The binder covers a surface of the target made up of a proline-rich loop, the adjoining helix with its exposed arginines, and a short stretch of a more distant helix in the chain. The target is a TetR/AcrR family transcriptional regulator C-terminal domain-containing protein from Streptomycetaceae, and the binder is a helical minibinder of 92 residues.

Target sequence: MVDAAYAQAQLPTPAPPHWRSCLDLSARAQWRLYQEHPWLAATMNLTRPLLAPNGMRHIEWALAALEGLGLDAGARMHAAVSLFGFVRGCAVDLAAEQEAGHASGVTSDQWMQVQEARMAALLSDGTFPAFTTARTDPGLDLSAESLFTFGLDRHLDGLAALIAAAGDQSNFGETSSAVVNLQRDW

Starting binder sequence: SSAAELAAAKKEAERAAQFVLDFILENPNDDSPELKEILEMLYKLQSDIYDNNIDLEDLRRKIKKAKKKFIRYLRKNGIDIDEEEFDFLLRR

Modelled complex:
């Protein structure tokens, strides 16, 4: 049952040429899978996908994408496992929000509106100035999709920095400063 | 401010690529050759961006080409939007 659902999170053939595209795609495919099957994220952990062929495809995909980038096997495993743990964590929050919406008949936004007087009272003495500033930002978007996309980009940026550091170490003997600088100017 | 223009163009390209990838993932039964070609264009563009192997003029040209191809694909499939409408969706 669980692994058969993972078969729906398809990965393209052939794989994208860049490691970042590969990980982004796998994360988004799993995110979509969890949106279609809200219960799945709550009942899964990384050891269960590793015992089944379809779940294992995503781990293998990520490990293969990270080969040849100067990371040892442990670092590649940490990168894959932590990324997929992040995706699952986002999905558990989404499932909890959907369950709360069914039970109460209101969305998260509607719940905040109902709590407005309580929130105003909580914030009235200035105890939470950082939250107050952030809450009043008219561009604030805390949707599940926005949170997933933000966290995914931050996770991949961190991996890019790790990979860049590993590449710099491998270039020490004959490194051209101009070549190394061009590779990092993004 | 050429560096700032390049950074903004890279972000626009990333938004466009993510929109198309999301569209493909949300429509897994669509195996049209045109959509696959657009996807391959965007993967190559992502690689060039991530590896810093693209200048501003090439980046703008490739973004525009990919967007036009995707809008044309959408029109063939009954979704009639223009470039301004597509750009609005990307900024969301």
């Amino acid at each position: 049952m669980v692994d058969a659902a993972y078969a729906q999170a398809q990965l393209p053939t052939p794989a994208p040429p860049h490691w970042r595209s590969c990980l982004d795609l796998s994360a988004r495919a799993q995110w979509r899978l969890y949106q279609e099957h809200p219960w799945l994220a709550a009942t899964m952990n990384l050891t269960r996908p590793l015992l089944a062929p379809n779940g294992m495809r995503h781990i293998e995909w990520a490990l293969a994408a990270l080969e040849g980038l100067g990371l040892d096997a442990g670092a590649r495993m940490h990168a894959a496992v932590s990324l997929f743990g992040f995706v699952r964590g986002c999905a558990v929050d989404l499932a909890a929000e959907q369950e709360a919406g069914h039970a109460s008949g209101v969305t998260s936004d509607q719940w905040m509106q109902v709590q407005e007087a309580r929130m105003a009272a909580l914030l009235s003495d200035g105890t939470f100035p950082a939250f107050t500033t952030a809450r009043t930002d008219p561009g604030l978007d805390l949707s599940a999709e926005s949170l997933f996309t933000f966290g995914l980009d931050r996770h991949l940026d961190g991996l890019a920095a790790l990979i860049a550091a590993a590449g710099d170490q491998s270039n020490f003997g004959e490194t051209s400063s101009a070549v190394v600088n061009l590779q990092r100017d993004w | 401010s050429s560096a700032a223009e390049l950074a903004a163009a890279k972000k626009e390209a990333e938004r466009a690529a993510q929109f198309v990838l999301d569209f493909i993932l949300e429509n897994p039964n669509d195996d049209s050759p045109e959509l696959k070609e657009i996807l391959e264009m965007l993967y190559k563009l992502q690689s060039d961006i991530y590896d810093n192997n693209i200048d501003l003029e090439d980046l703008r040209r490739k973004i525009k080409k990919a967007k036009k191809k995707f809008i044309r694909y959408l029109r063939k499939n009954g979704i009639d939007i223009d470039e301004e409408e597509f750009d609005f969706l990307l900024r969301r």

All structures and binding outcomes described here are computed, and none has been measured. Each mutant is compared with the template, the best design up to that point.

The first mutant carries Ile49→Trp, at a position in binder helix 2 with no stable target contact. In this model, the change appears to leave the binder no better or worse at binding, and the template is kept. Tryptophan also stays clear of the target, which probably explains the indifference.

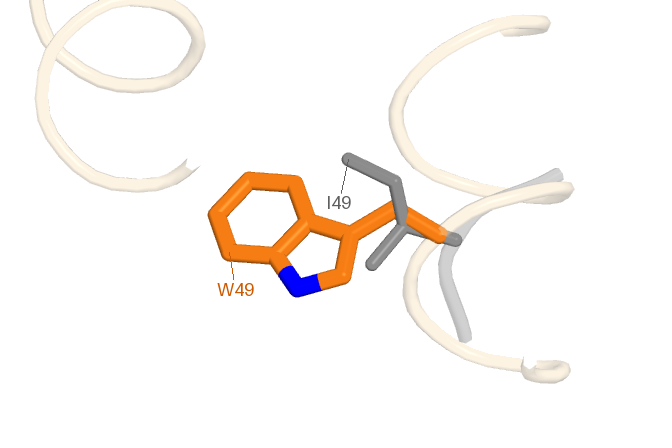
Ile49→Trp, with the old side chain in gray and the new one in orange; target residues, blue in the close-ups, are too distant to be drawn here. Here and below, any dashes link polar atoms that lie close in one sampled model; only those that persist from model to model count as bonds in the text.

Tyr50→Glu replaces a helix 2 ring that rests against target His18 and Arg20. When it is introduced, the predicted complex is far weaker, and Tyr50 stays. The mutant cannot be placed reliably on the target. A short, charged side chain probably cannot replace the broad packing face of the ring.

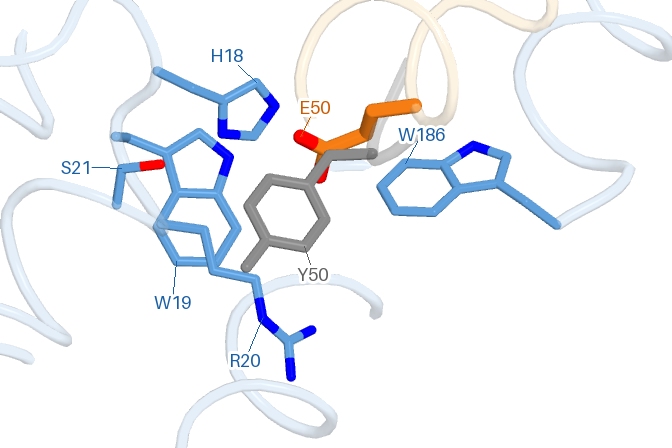
Tyr50→Glu, overlaid on the template pose near target His18, Trp19, Arg20 and Ser21.

Gln46→Tyr alters a helix 2 residue that hydrogen-bonds to target Ser21. With this change, predicted binding weakens sharply, and the template stands. No dependable binding mode emerges. The rigid ring may be too bulky for the space beside the serine.

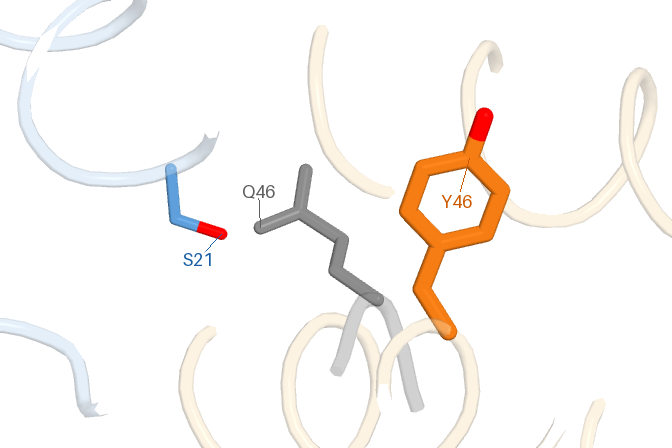
Gln46→Tyr, overlaid on the template pose beside target Ser21.

Binder Lys36, in helix 2, has no lasting contact with the target. As for Lys36→Tyr, the binder ends up binding worse in the model, so lysine is retained. The mutant's placement is uncertain, and no lost lysine contact accounts for the decline.

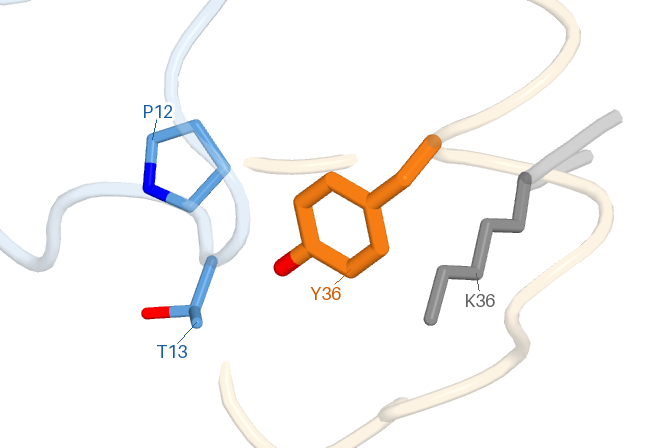
Lys36→Tyr, with target Pro12 and Thr13.

Glu26→Trp affects a helix 1 residue that only grazes target Arg32. This change is predicted to weaken the interaction greatly and is not adopted. The bound arrangement becomes poorly defined. Even with little direct contact, a carboxylate may offer the arginine an attraction that a large, neutral indole lacks.

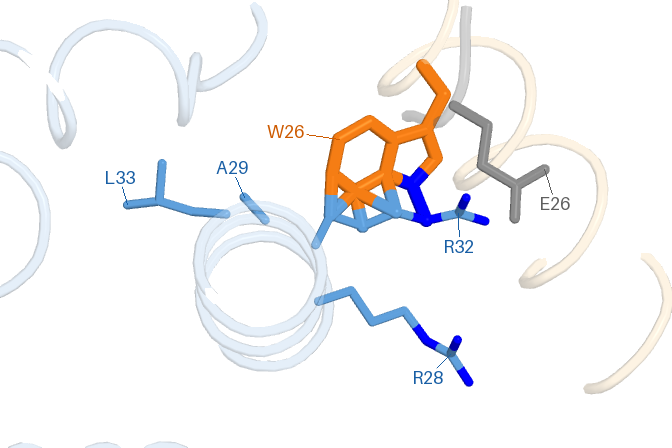
Glu26→Trp, with target Arg28, Ala29, Arg32 and Leu33.

Tyr50→Arg exchanges the ring lying against target His18 and Arg20 for a long, basic side chain. In this model, it appears to leave the binder far worse at binding, and tyrosine is kept. No trustworthy pose is obtained. Since both charges fare badly here, loss of aromatic packing is a likelier common cause than repulsion from target Arg20.

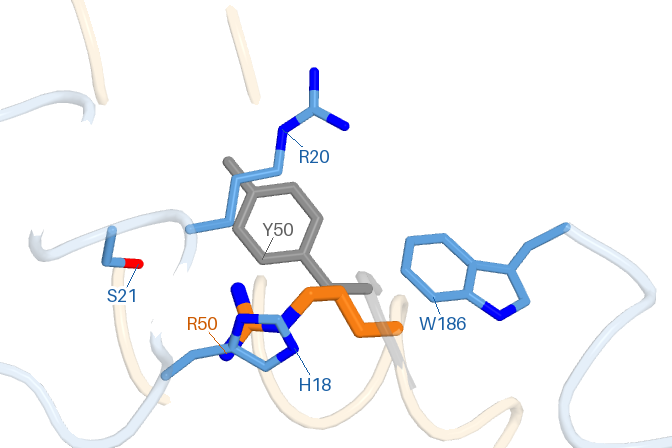
Tyr50→Arg, overlaid on the template pose near target His18, Arg20 and Ser21.

Asp51→Leu replaces the helix 2 residue that hydrogen-bonds to target His18. When it is introduced, the modelled complex is much weaker, leaving the template unchanged. The mutant has no well-defined position on the target. Leucine is similar in shape to aspartate, but its side chain cannot hydrogen-bond, which suggests that the polar link matters.

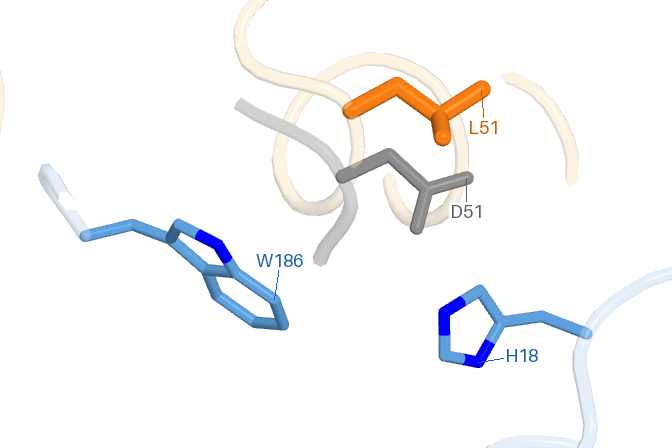
Asp51→Leu, overlaid on the template pose near target His18 and Trp186.

Binder Asn52 lies in the loop after helix 2 and makes no persistent target contact. With Asn52→Arg, computed binding falls steeply, and the change is discarded. The complex cannot be modelled with confidence, and the contacts do not explain why.

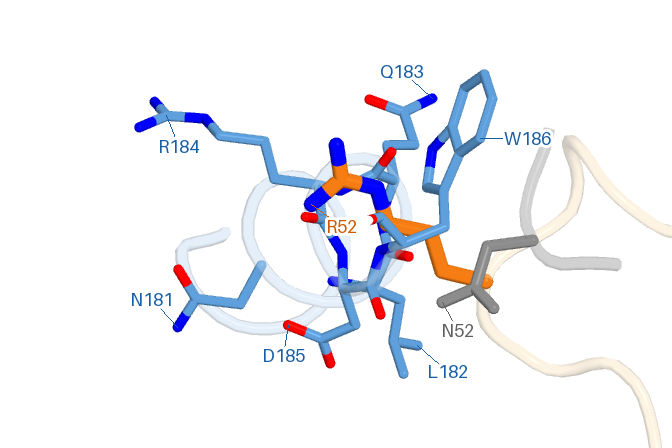
Asn52→Arg, overlaid on the template pose near target Asn181 through Trp186.

Asn52→Tyr puts a ring at the same noncontacting loop position. The binder ends up with far worse predicted binding, and Asn52 remains. Its placement is again unreliable. Two dissimilar replacements giving the same result may point to a structural role, since asparagine readily adopts the backbone angles found at helix ends.

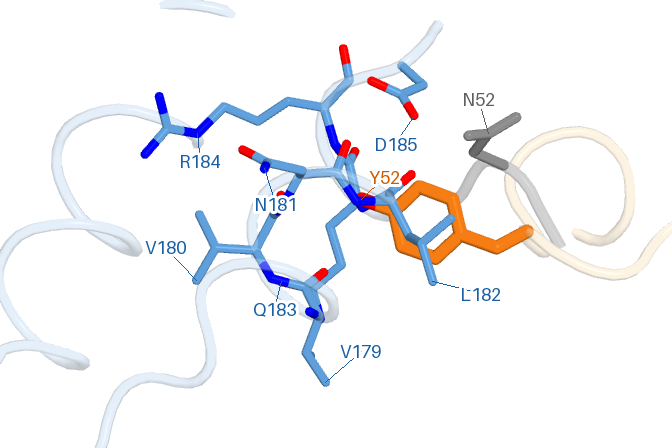
Asn52→Tyr, overlaid on the template pose near target Val179 through Asp185.

Gln18→Ile changes a helix 1 residue that lies against target Arg28. Its computed effect is to weaken the interaction severely, so glutamine is retained. No convincing bound arrangement is found. Short, branched isoleucine probably lacks the reach and the polar tip that suit an exposed arginine.

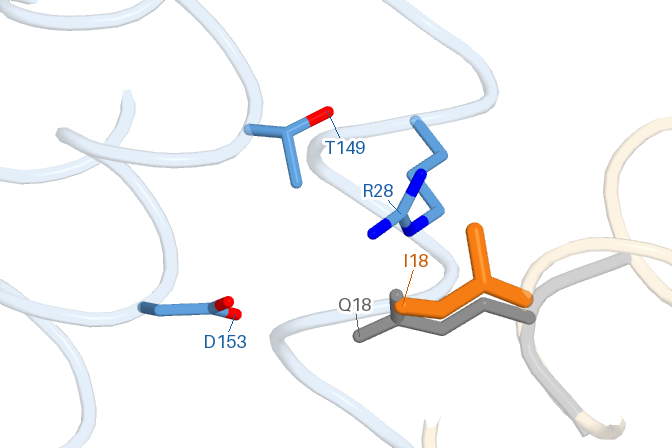
Gln18→Ile, overlaid on the template pose near target Arg28, Thr149 and Asp153.

Leu39→Arg alters a helix 2 residue with no regular target contact. In this model, it appears to leave the binder better at binding, and the mutant becomes the template. Arg39 brushes target Pro12, Thr13 and Pro14, while binder Glu26 now packs against target Arg32. The longer, polar side chain may help by reaching the loop and its exposed backbone, although the contact is light.

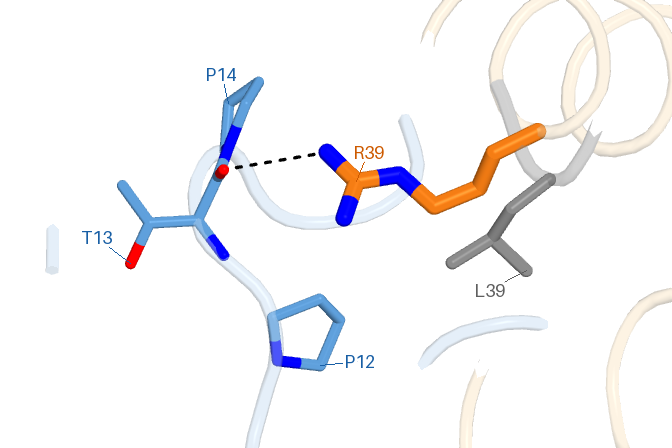
Leu39→Arg, with target Pro12, Thr13 and Pro14.

Asp51→Tyr substitutes a phenol for the carboxylate that hydrogen-bonds to target His18. When it is introduced, the predicted complex is far weaker than that of the Arg39 template, which is kept. The pose is unresolved. Together with the leucine mutant, this suggests that the histidine prefers a compact, charged acceptor, which a hydroxyl on a long ring cannot mimic.

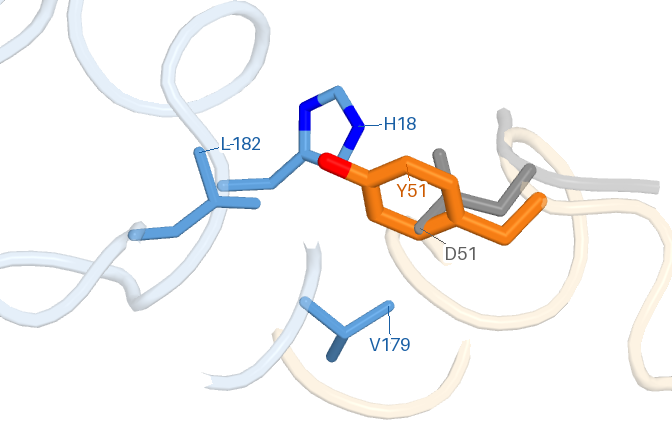
Asp51→Tyr, overlaid on the template pose near target His18, Val179 and Leu182.

Tyr43→Phe removes the hydroxyl from a helix 2 ring that contacts target Pro16 and Leu25. With this change, predicted binding holds about steady, and the template keeps tyrosine. Phe43 still sits against target Pro16 but no longer against target Leu25, and binder Arg39 gains packing with target Pro12. The ring, a common partner for proline, seems to matter more than its hydroxyl.

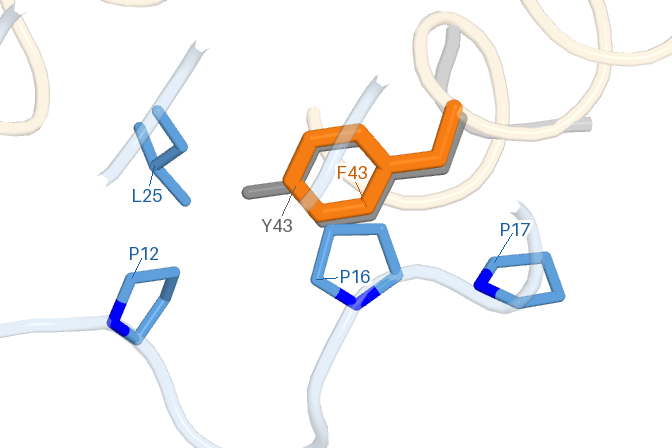
Tyr43→Phe, with target Pro12, Pro16, Pro17 and Leu25.

Binder Leu56, in helix 3, does not engage the target in any sustained way. As for Leu56→Gln, the binder is expected to bind about as well as before, and the change is not carried forward. Glutamine makes no stable contact either, consistent with a position outside the interface.

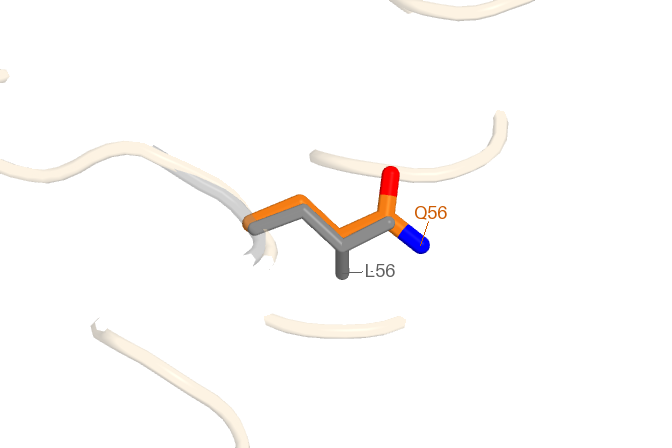
Leu56→Gln, with no target residue near enough to be drawn.

Gln46→Leu replaces the amide that hydrogen-bonds to target Ser21 with an aliphatic group. This change strengthens the modelled interaction and joins Arg39 in the template. Leu46 only skims target Ser21, and binder Tyr43 loses its packing against target Leu25, so the contacts do not readily explain the gain. The hydrogen bond appears dispensable, and a modestly sized, helix-favoring residue may fit where tyrosine does not.

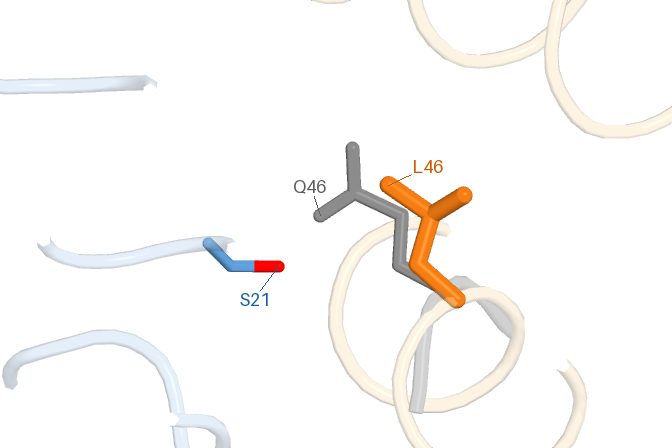
Gln46→Leu, beside target Ser21.

Ile63→Met falls in helix 3, where isoleucine has no consistent target contact. In this model, it appears to make the binder better at binding, and it enters the template. Met63 also lies off the interface, but binder Arg15 gains a salt bridge to target Asp153, and binder Arg39 settles against target Pro14. The effect is presumably indirect, perhaps through a shift in how the binder's helices pack together.

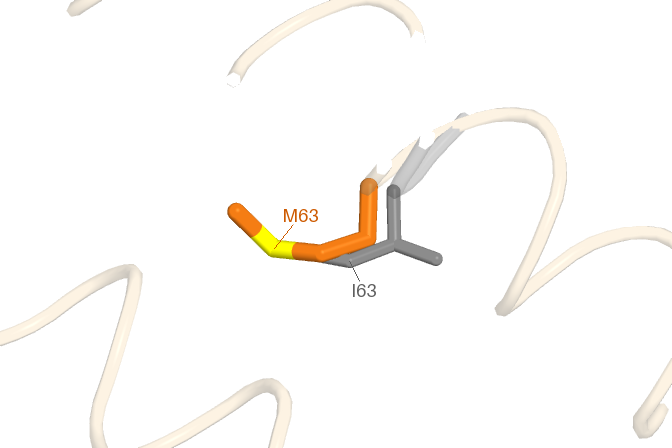
Ile63→Met, with no target residue within drawing distance.

Leu21→Ile alters a helix 1 residue in marginal contact with target Leu25. When it is introduced, the predicted complex is weaker, and leucine stays. Ile21 packs against target Asp24, Leu25 and Arg28; binder Leu25 meets target Arg32, and binder Arg39 hydrogen-bonds to the backbone of target Thr13. However, binder Lys11 and Arg15 lose their salt bridges to target Asp153, and binder Asp22 loses its packing with target Arg32. The added local contact may shift helix 1 at the expense of more valuable charge pairs.

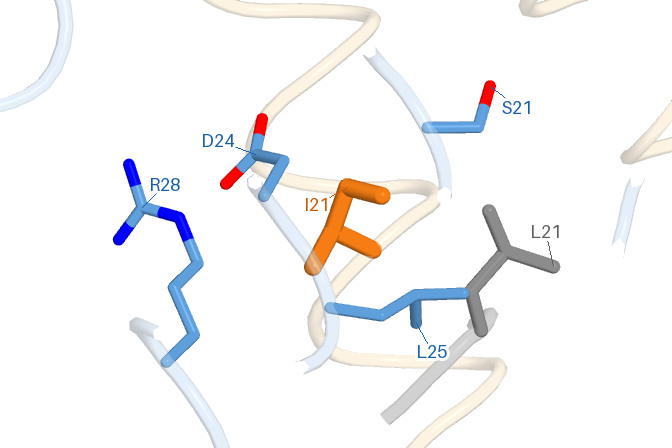
Leu21→Ile, with the template overlaid on the mutant pose near target Ser21, Asp24, Leu25 and Arg28.

The best design overall is Leu39→Arg + Gln46→Leu + Ile63→Met. It is predicted to bind far better than the starting binder, and its interface is modelled with confidence.

Final binder sequence: SSAAELAAAKKEAERAAQFVLDFILENPNDDSPELKEIREMLYKLLSDIYDNNIDLEDLRRKMKKAKKKFIRYLRKNGIDIDEEEFDFLLRR

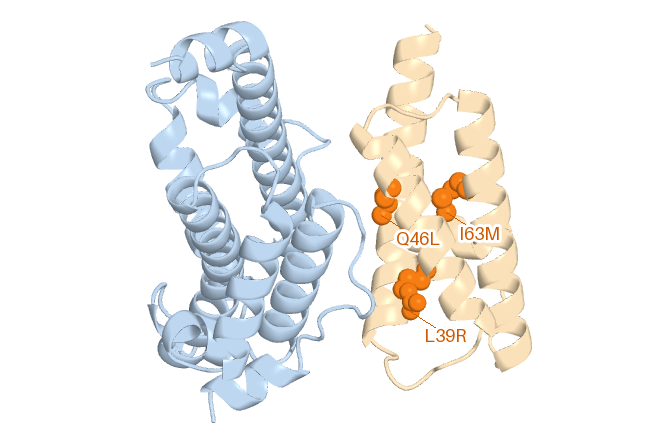
The whole final complex, with the target in pale blue, the binder in pale orange and the side chains that differ from the start as orange spheres.

Against this target, the predictions favor a binder whose helix 1 complements the surface charges. Basic Lys11 and Arg15 pair with target Asp153, despite the like charge of nearby binder Glu14. Acidic Asp22 pairs with target Arg28 and Arg32, and binder Glu26 also engages target Arg32. Binder position 18 suits a long polar residue, with glutamine linking to target Asp24 and Arg28, while binder Leu25 supplies nonpolar packing against target Gln10, Leu11 and Pro12.

Along binder helix 2, the predictions favor side chains that follow the proline-rich loop: arginine at 39 reaching target Pro14, and an aromatic ring at 43 over target Ala15, Pro16 and Pro17. Target His18 appears to be an anchor, held by the binder's small Ser47, aromatic Tyr50 and hydrogen-bonding Asp51. Leucine is preferred at binder position 46 and, away from the interface, methionine at 63.

The predictions disfavor a charge at binder position 50, loss of the carboxylate at 51, bulky rings at 26, 36 or 46, isoleucine at 18 or 21, and large replacements for the binder's loop residue Asn52, even though it has no stable contact with the target.